The target is a YdeI/OmpD-associated family protein from Bacteroidota: MEELIIPEDLDEAFQHYAGSKEYFLGLSKSVKKMMLQWIVLAKRPDTRKKRIDEIAARAAEKDRPKQFQ

The starting antibody Fv, numbered sequentially along each chain, is: VH: EVKLEESGGGLVQPGGSLKLSCAASGFTIDDYHMSWVRQTPDKRLELVAATIPIIDKTYYPDSVKGRFTISRDRAKNTLYLQMSSLKSEDTAMYYCTRSEYRGARRIDYWGQGTLVTVSA VL: DIVMTQSQKFMSTSVGDRVTVTCKASQNIGKYLAWYQQKPGQSPKGLIYSATTRFSGVPDRFIGSGSGTDFTLTISNVQSGDLAEYFCQQYSSRFFTFGAGTKLELK

A model of the two together, with the target as the first chain:
């Protein structure tokens, strides 16, 4: 199986939300890949930060952005 | 400049109701974890309501669940706490708080507080 | 609920001393621990987050340490302005909770 690389800024965001990284890593490879692609598709730094913040915040609640349910 | 201004506190009889307001400036409340934290006369601090707009969630501890409601007015950039069925143990200074990161739970700003006294 | 215990309610000290305030969590909270300072008549103010990181503008004589269940706030070279109440807070859970506070008094 191919390993996914967590971007440095996403990894930093996980550090502010207890349990978020563990939840994200427990997701299926296809879901993790879609979420990582969603971050990469952000053209603006503001948009990238908002997507990262939502992923980490929802992961702390054992949830994900609605489009990846 | 981040600023949180609470209002709406006062003296109320047991069983009564109050609505607290927290006017926020210098940031958009929908982008942050916002909460109400109270400090009782013995100086104990207790979360009583929280909202995380980015994930569309609210939380209440059992001590106030069903009696307190946190809400927001986006147009006024204002957070509310509707309190009902008030008890003497609800007597406290009520602080509006903001967390540093969106959805993070550590508090980076506290308002000045508004006093609620529940007494016969 | 995660119970935060500050075993000392009061501590007496003198200017220039070094004091250590303790905080114990009822379960492992990792490093999701903050410290707040409250001076008489004022709102609480953030000192430390992530157990060891100072908030902006906090003097380096305030030193947080610990992880898991046992945490400390050390104040070196105590100043008269440090005479306040100190609260720990866990934010590992969405229902964050506070210790009961430790009041630092001048001897």
């Amino acid at each position: 199986m191919e390993e996914l690389i967590i971007p440095e800024d996403l990894d930093e965001a996980f550090q502010h939300y207890a349990g978020s990284k563990e939840y994200f890593l427990g997701l299926s490879k296809s879901v993790k890949k879609m979420m990582l692609q969603w971050i990469v598709l952000a053209k603006r730094p503001d948009t990238r930060k908002k997507r990262i913040d939502e992923i980490a915040a929802r992961a702390a609640e054992k949830d994900r952005p609605k489009q990846f349910q | 400049e981040v600023k949180l201004e609470e209002s709406g506190g006062g003296l109320v009889q047991p069983g009564g109701s109050l609505k607290l307001s927290c006017a926020a400036s210098g940031f958009t409340i929908d982008d942050y974890h916002m909460s109400w934290v109270r400090q009782t006369p013995d100086k104990r601090l207790e979360l009583v309501a929280a909202t995380i707009p980015i994930i569309d969630k609210t939380y209440y501890p059992d001590s106030v669940k069903g009696r307190f409601t946190i809400s927001r007015d986006r147009a006024k950039n204002t957070l509310y706490l509707q309190m009902s069925s008030l008890k003497s143990e609800d007597t406290a200074m009520y602080y509006c708080t903001r967390s540093e990161y969106r959805g993070a739970r550590r508090i980076d700003y506290w308002g000045q507080g508004t006093l609620v006294t529940v007494s016969a | 609920d995660i119970v935060m215990t500050q075993s000392q309610k009061f501590m007496s000290t003198s200017v220039g001393d070094r004091v250590t305030v303790t905080c114990k969590a009822s379960q492992n909270i990792g490093k999701y621990l903050a410290w707040y300072q409250q001076k008489p008549g004022q709102s609480p103010k953030g000192l430390i987050y992530s157990a060891t990181t100072r908030f902006s503008g906090v003097p380096d004589r305030f030193i947080g340490s610990g992880s898991g269940t046992d945490f400390t706030l050390t104040i070196s070279n105590v100043q008269s302005g440090d005479l306040a109440e100190y609260f720990c807070q866990q934010y590992s859970s969405r229902f964050f909770t506070f210790g009961a506070g430790t009041k630092l008094e001048l001897k």

All structures and binding effects here are computational predictions, not experimental measurements.

Is isoleucine in place of light Ser92 a neutral change for binding?

Prediction: Yes, about neutral. Serine only grazes target Ala18, whereas isoleucine rests against it. Heavy His33 gains contact with target Tyr17, but heavy Tyr101 leaves target His16 and heavy Arg102 loses a backbone hydrogen bond to Tyr17. Gains and losses may cancel, and the starting design remains the running best.

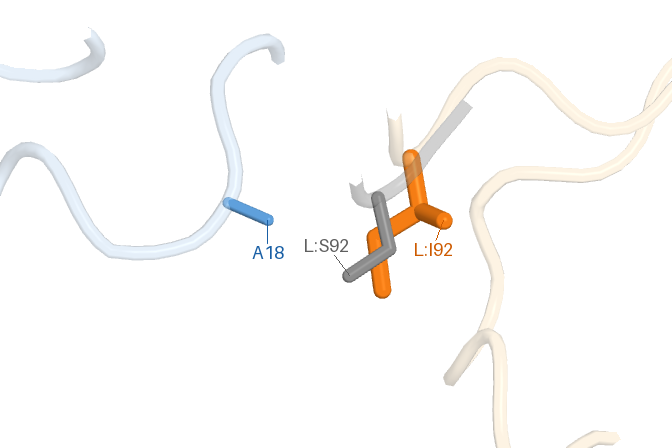
Isoleucine in place of light Ser92 near target Ala18, with the old side chain gray, the new one orange and target residues blue. Each close-up shows one of several predicted models, with close polar atoms joined by dashes; the description keeps to bonds found in a majority of the models.

Does a mutant with valine in place of heavy Ile54, isoleucine in place of heavy Tyr101 and leucine in place of light Arg94 enhance binding?

Prediction: No, it reduces binding. The original residues touch target Glu54, touch target His16 and form a salt bridge with target Glu61, respectively. The mutant cannot be placed reliably, and no single substitution can be blamed.

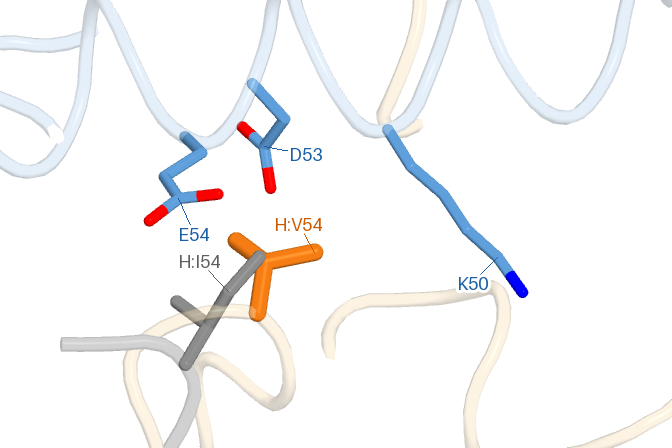
Valine in place of heavy Ile54, with target Lys50, Asp53 and Glu54.

Would serine in place of heavy Tyr101 strengthen the antibody's grip?

Prediction: No, binding stays roughly where it was. The tyrosine lies against target His16, so that ring contact may be dispensable, though the mutant's position is too uncertain to show what serine does. Tyr101 stays.

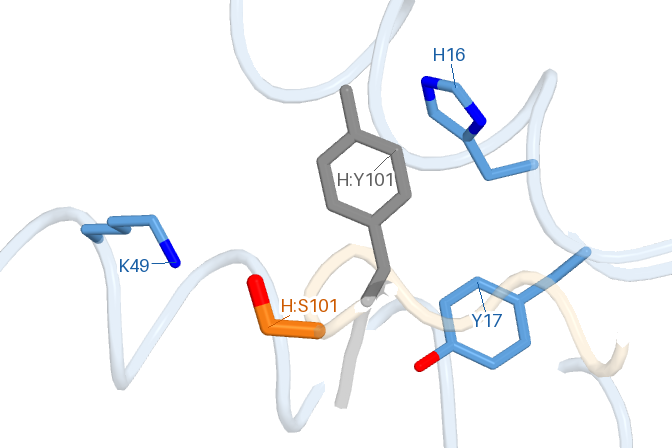
Serine in place of heavy Tyr101, with target His16, Tyr17 and Lys49.

Is tyrosine in place of heavy Ile55 a neutral change?

Prediction: No, it is detrimental. Isoleucine sits against target Ala57 and Arg58. A bulkier ring may fit poorly against this helix, but there is no dependable model of the mutant to confirm it.

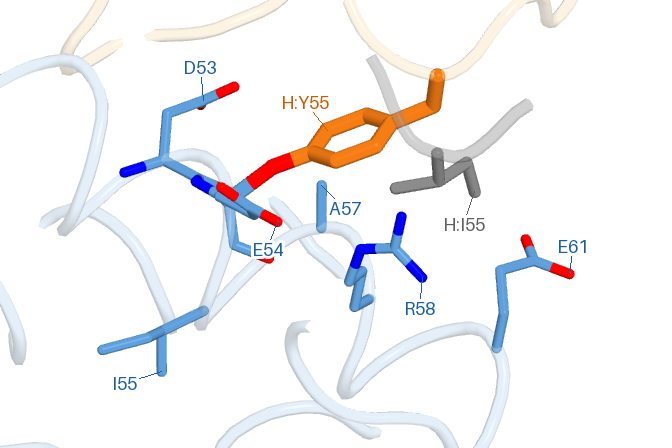
Tyrosine in place of heavy Ile55, with target residues including Ala57 and Arg58.

Does tyrosine in place of light Ser92 enhance binding?

Prediction: Yes, it enhances binding and becomes the running best. Tyrosine makes a fuller contact with target Ala18, although heavy Tyr101 leaves target His16. Isoleucine also reaches Ala18 without benefit, so the broad, flat ring may be what matters.

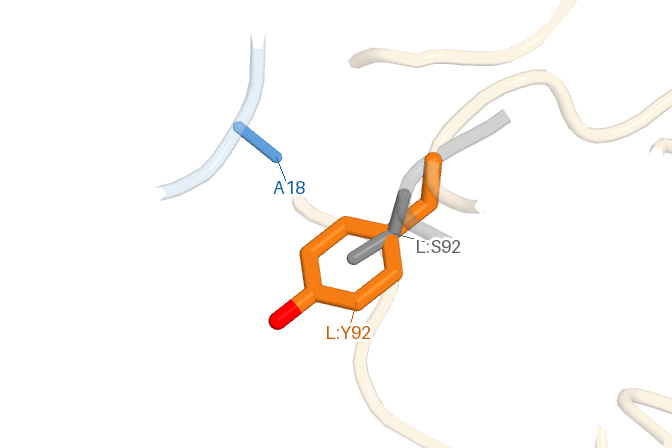
Tyrosine in place of light Ser92, with target Ala18.

Would tyrosine in place of heavy Arg105 strengthen the grip?

Prediction: Yes, greatly, and this mutant is carried forward. Arginine's salt bridge with target Glu61 gives way to a ring lying against target Tyr17. Heavy Ala104 now touches target His16, and light Arg94 settles against Glu61, while heavy Tyr59 loses its hydrogen bond there. Covering an aromatic residue is plausibly worth more than a charge pair that competes with water.

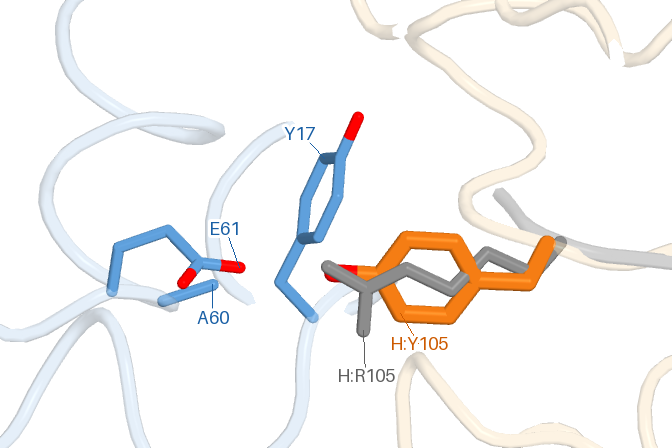
Tyrosine in place of heavy Arg105, with target Tyr17, Ala60 and Glu61.

Is leucine in place of light Phe95 a neutral change?

Prediction: Yes, about neutral. Neither side chain keeps in contact with the target. Heavy Tyr59 recovers its hydrogen bond to target Glu61, without evident benefit, and the running best is unchanged.

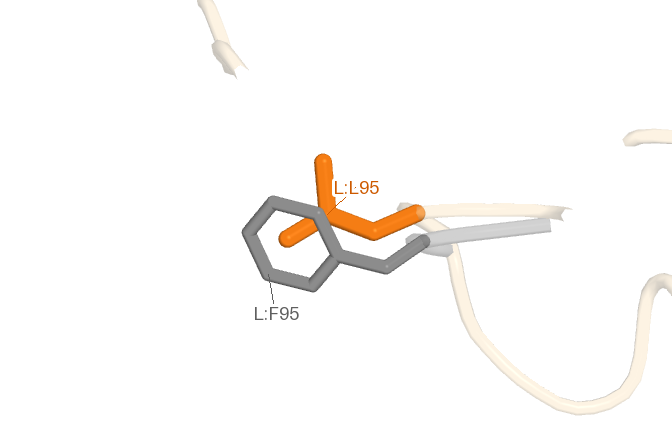
Leucine in place of light Phe95, with no target residue close enough to draw.

Does asparagine in place of light Lys31 enhance binding?

Prediction: No, binding is essentially unaltered. Neither residue steadily engages the target, which probably explains why removing the charge matters little. Lys31 stays.

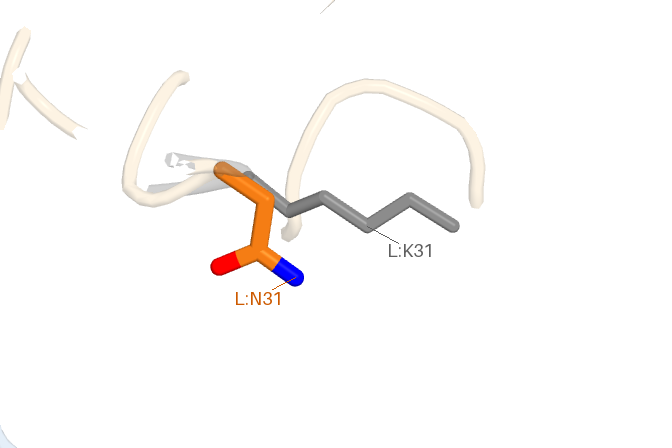
Asparagine in place of light Lys31, with no target residue close enough to draw.

Would tyrosine in place of heavy Gly103, proline in place of light Arg94 and leucine in place of light Phe95 together strengthen the grip?

Prediction: Yes, they strengthen binding, and all three enter the running best. Gly103 has no stable contact by this stage, whereas tyrosine leans on target His16. Proline gives up the salt bridge and only brushes target Glu61, and leucine remains off the interface.

Heavy Tyr59 regains its hydrogen bond to Glu61, and heavy Arg102 pairs with target Glu12. Meanwhile, Arg102 and heavy Ala104 lose contacts with His16, and heavy His33 leaves target Tyr17. The new ring may help, but the credit belongs to the combination.

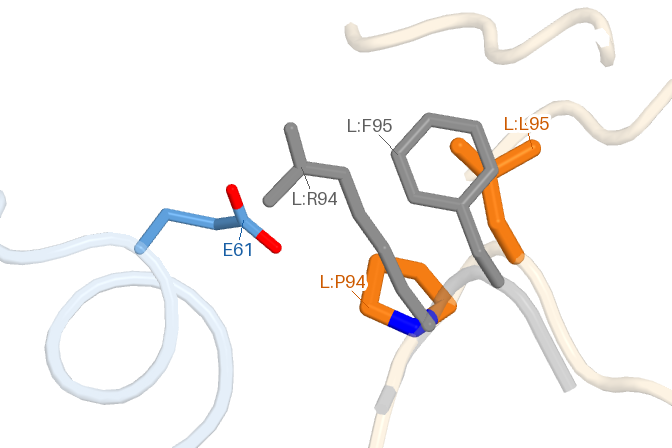
Proline in place of light Arg94 and leucine in place of light Phe95, with target Glu61.

Is serine in place of heavy Tyr59 a neutral change?

Prediction: No, it is detrimental. Tyrosine both rests against target Glu61 and hydrogen-bonds to it, while serine does neither. It still offers a hydroxyl, but apparently on too short a side chain.

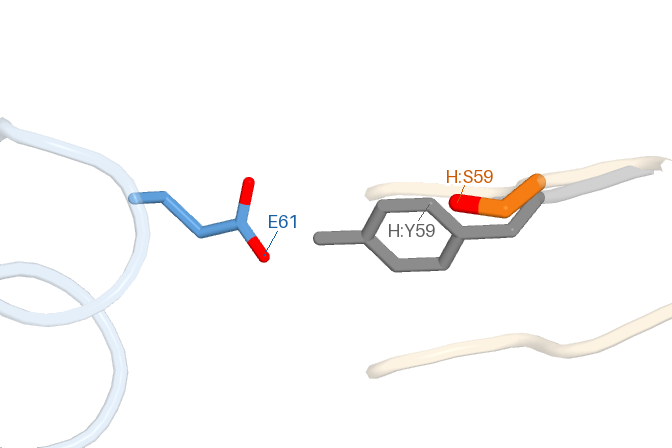
Serine in place of heavy Tyr59, with target Glu61.

Does methionine in place of heavy Ile52 enhance binding?

Prediction: No, binding is much the same. Isoleucine has no lasting target contact, while the longer methionine reaches target Tyr17. The added contact brings no clear gain, so Ile52 stays.

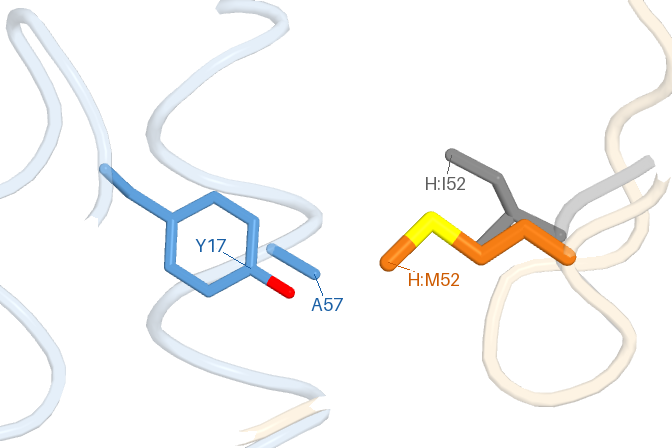
Methionine in place of heavy Ile52, with target Tyr17 and Ala57.

Would valine in place of heavy Ile54, on its own, strengthen the grip?

Prediction: No, it weakens the grip sharply. Isoleucine nestles against target Lys50, Asp53 and Glu54. Valine keeps only Glu54 of these and adds a backbone hydrogen bond to target Arg58. Heavy Ile55 shifts from target Ala57 to Glu61, with which heavy Lys57 now forms a salt bridge. Losing one carbon seems to let the loop slip along the helix.

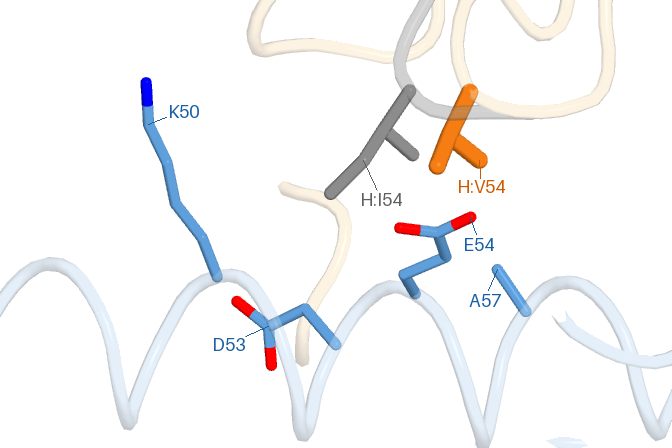
Valine in place of heavy Ile54, with target Lys50, Asp53, Glu54 and Ala57.

Is glutamate in place of light Tyr92 a neutral change?

Prediction: No, it is detrimental. Tyrosine covers target Ala18, whereas glutamate scarcely reaches it, and heavy Ala104's renewed contact with target His16 does not compensate. A charged group is probably a poor partner for alanine's methyl.

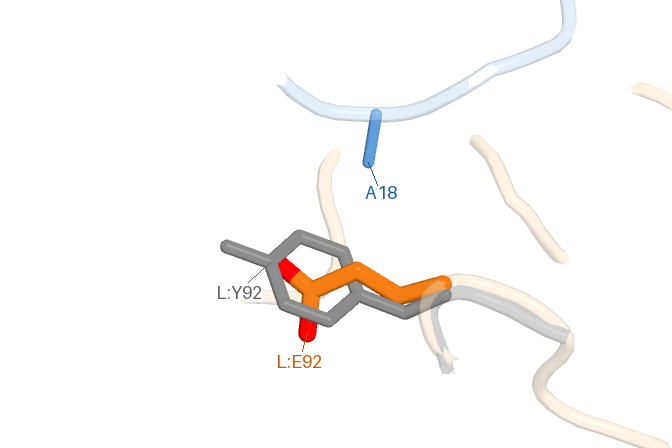
Glutamate in place of light Tyr92, with target Ala18.

Does aspartate in place of light Tyr32 enhance binding?

Prediction: No, it reduces binding greatly. Tyrosine hydrogen-bonds to the backbone of target Gln15 and spans target His16, Tyr17 and Ala18. Short, charged aspartate is unlikely to do either job, although the mutant's placement is too uncertain to tell.

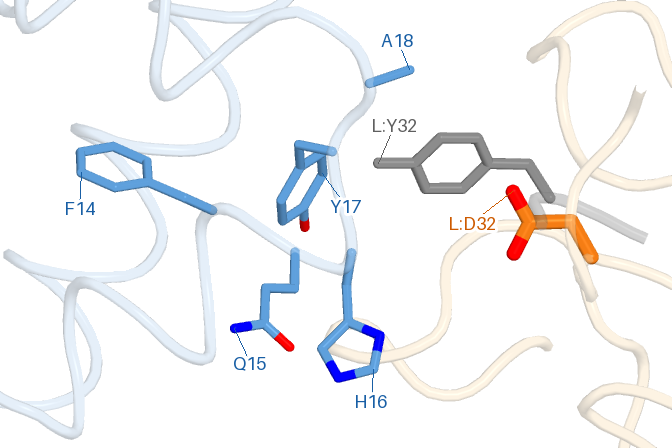
Aspartate in place of light Tyr32, with target Phe14 through Ala18.

Would arginine in place of heavy Tyr103 strengthen the grip?

Prediction: No, it weakens the grip severely. The ring against target His16 is exchanged for a hydrogen bond to His16 and a salt bridge with target Glu12, and heavy Ala104 also touches His16. However, heavy Arg102 loses its own bridge to Glu12. The new arginine seems merely to take over its neighbor's partner while sacrificing aromatic contact.

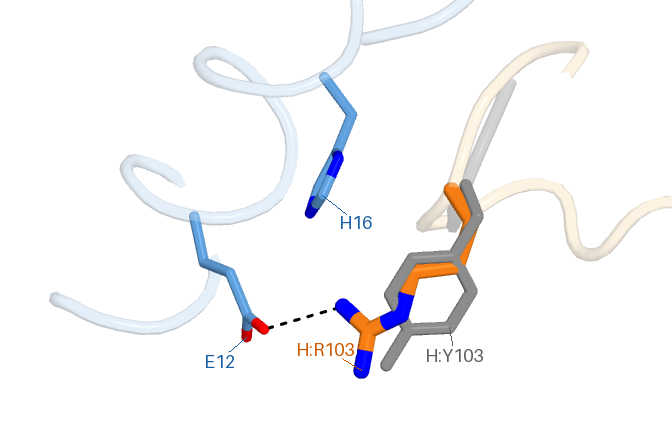
Arginine in place of heavy Tyr103, with target Glu12 and His16.

The best design overall carries heavy Tyr103 and Tyr105 with light Tyr92, Pro94 and Leu95. It has a confidently modelled interface and is predicted to bind far better than the start: VH: EVKLEESGGGLVQPGGSLKLSCAASGFTIDDYHMSWVRQTPDKRLELVAATIPIIDKTYYPDSVKGRFTISRDRAKNTLYLQMSSLKSEDTAMYYCTRSEYRYAYRIDYWGQGTLVTVSA VL: DIVMTQSQKFMSTSVGDRVTVTCKASQNIGKYLAWYQQKPGQSPKGLIYSATTRFSGVPDRFIGSGSGTDFTLTISNVQSGDLAEYFCQQYYSPLFTFGAGTKLELK

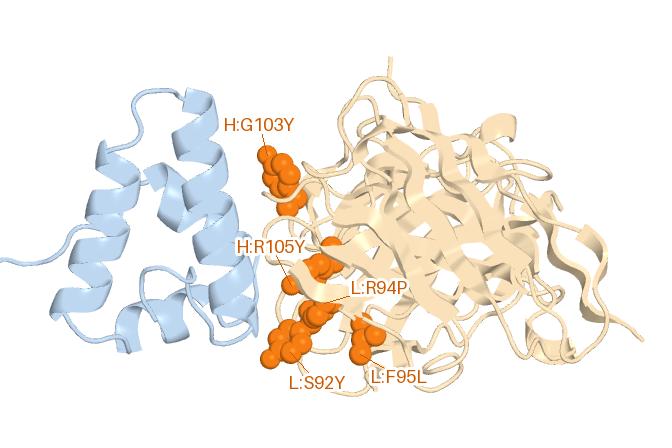
The final complex, with the target pale blue, the antibody pale orange and side chains that differ from the start as orange spheres.

The predictions favor aromatic cover over target His16, Tyr17 and Ala18, supplied by tyrosines at heavy 103 and 105 and light 32 and 92. Along the target helix from Lys50 to Glu61, they favor isoleucines at heavy 54 and 55, and a tyrosine at heavy 59 to reach Glu61. Heavy Arg102 bridges target Glu12 and Asp53 in the model, though it is never substituted.

They disfavor charged replacements for those tyrosines, shorter side chains at heavy 54 or 59, and a bulky ring at heavy 55. On this target, a new salt bridge appears to be a poor trade for a close fit.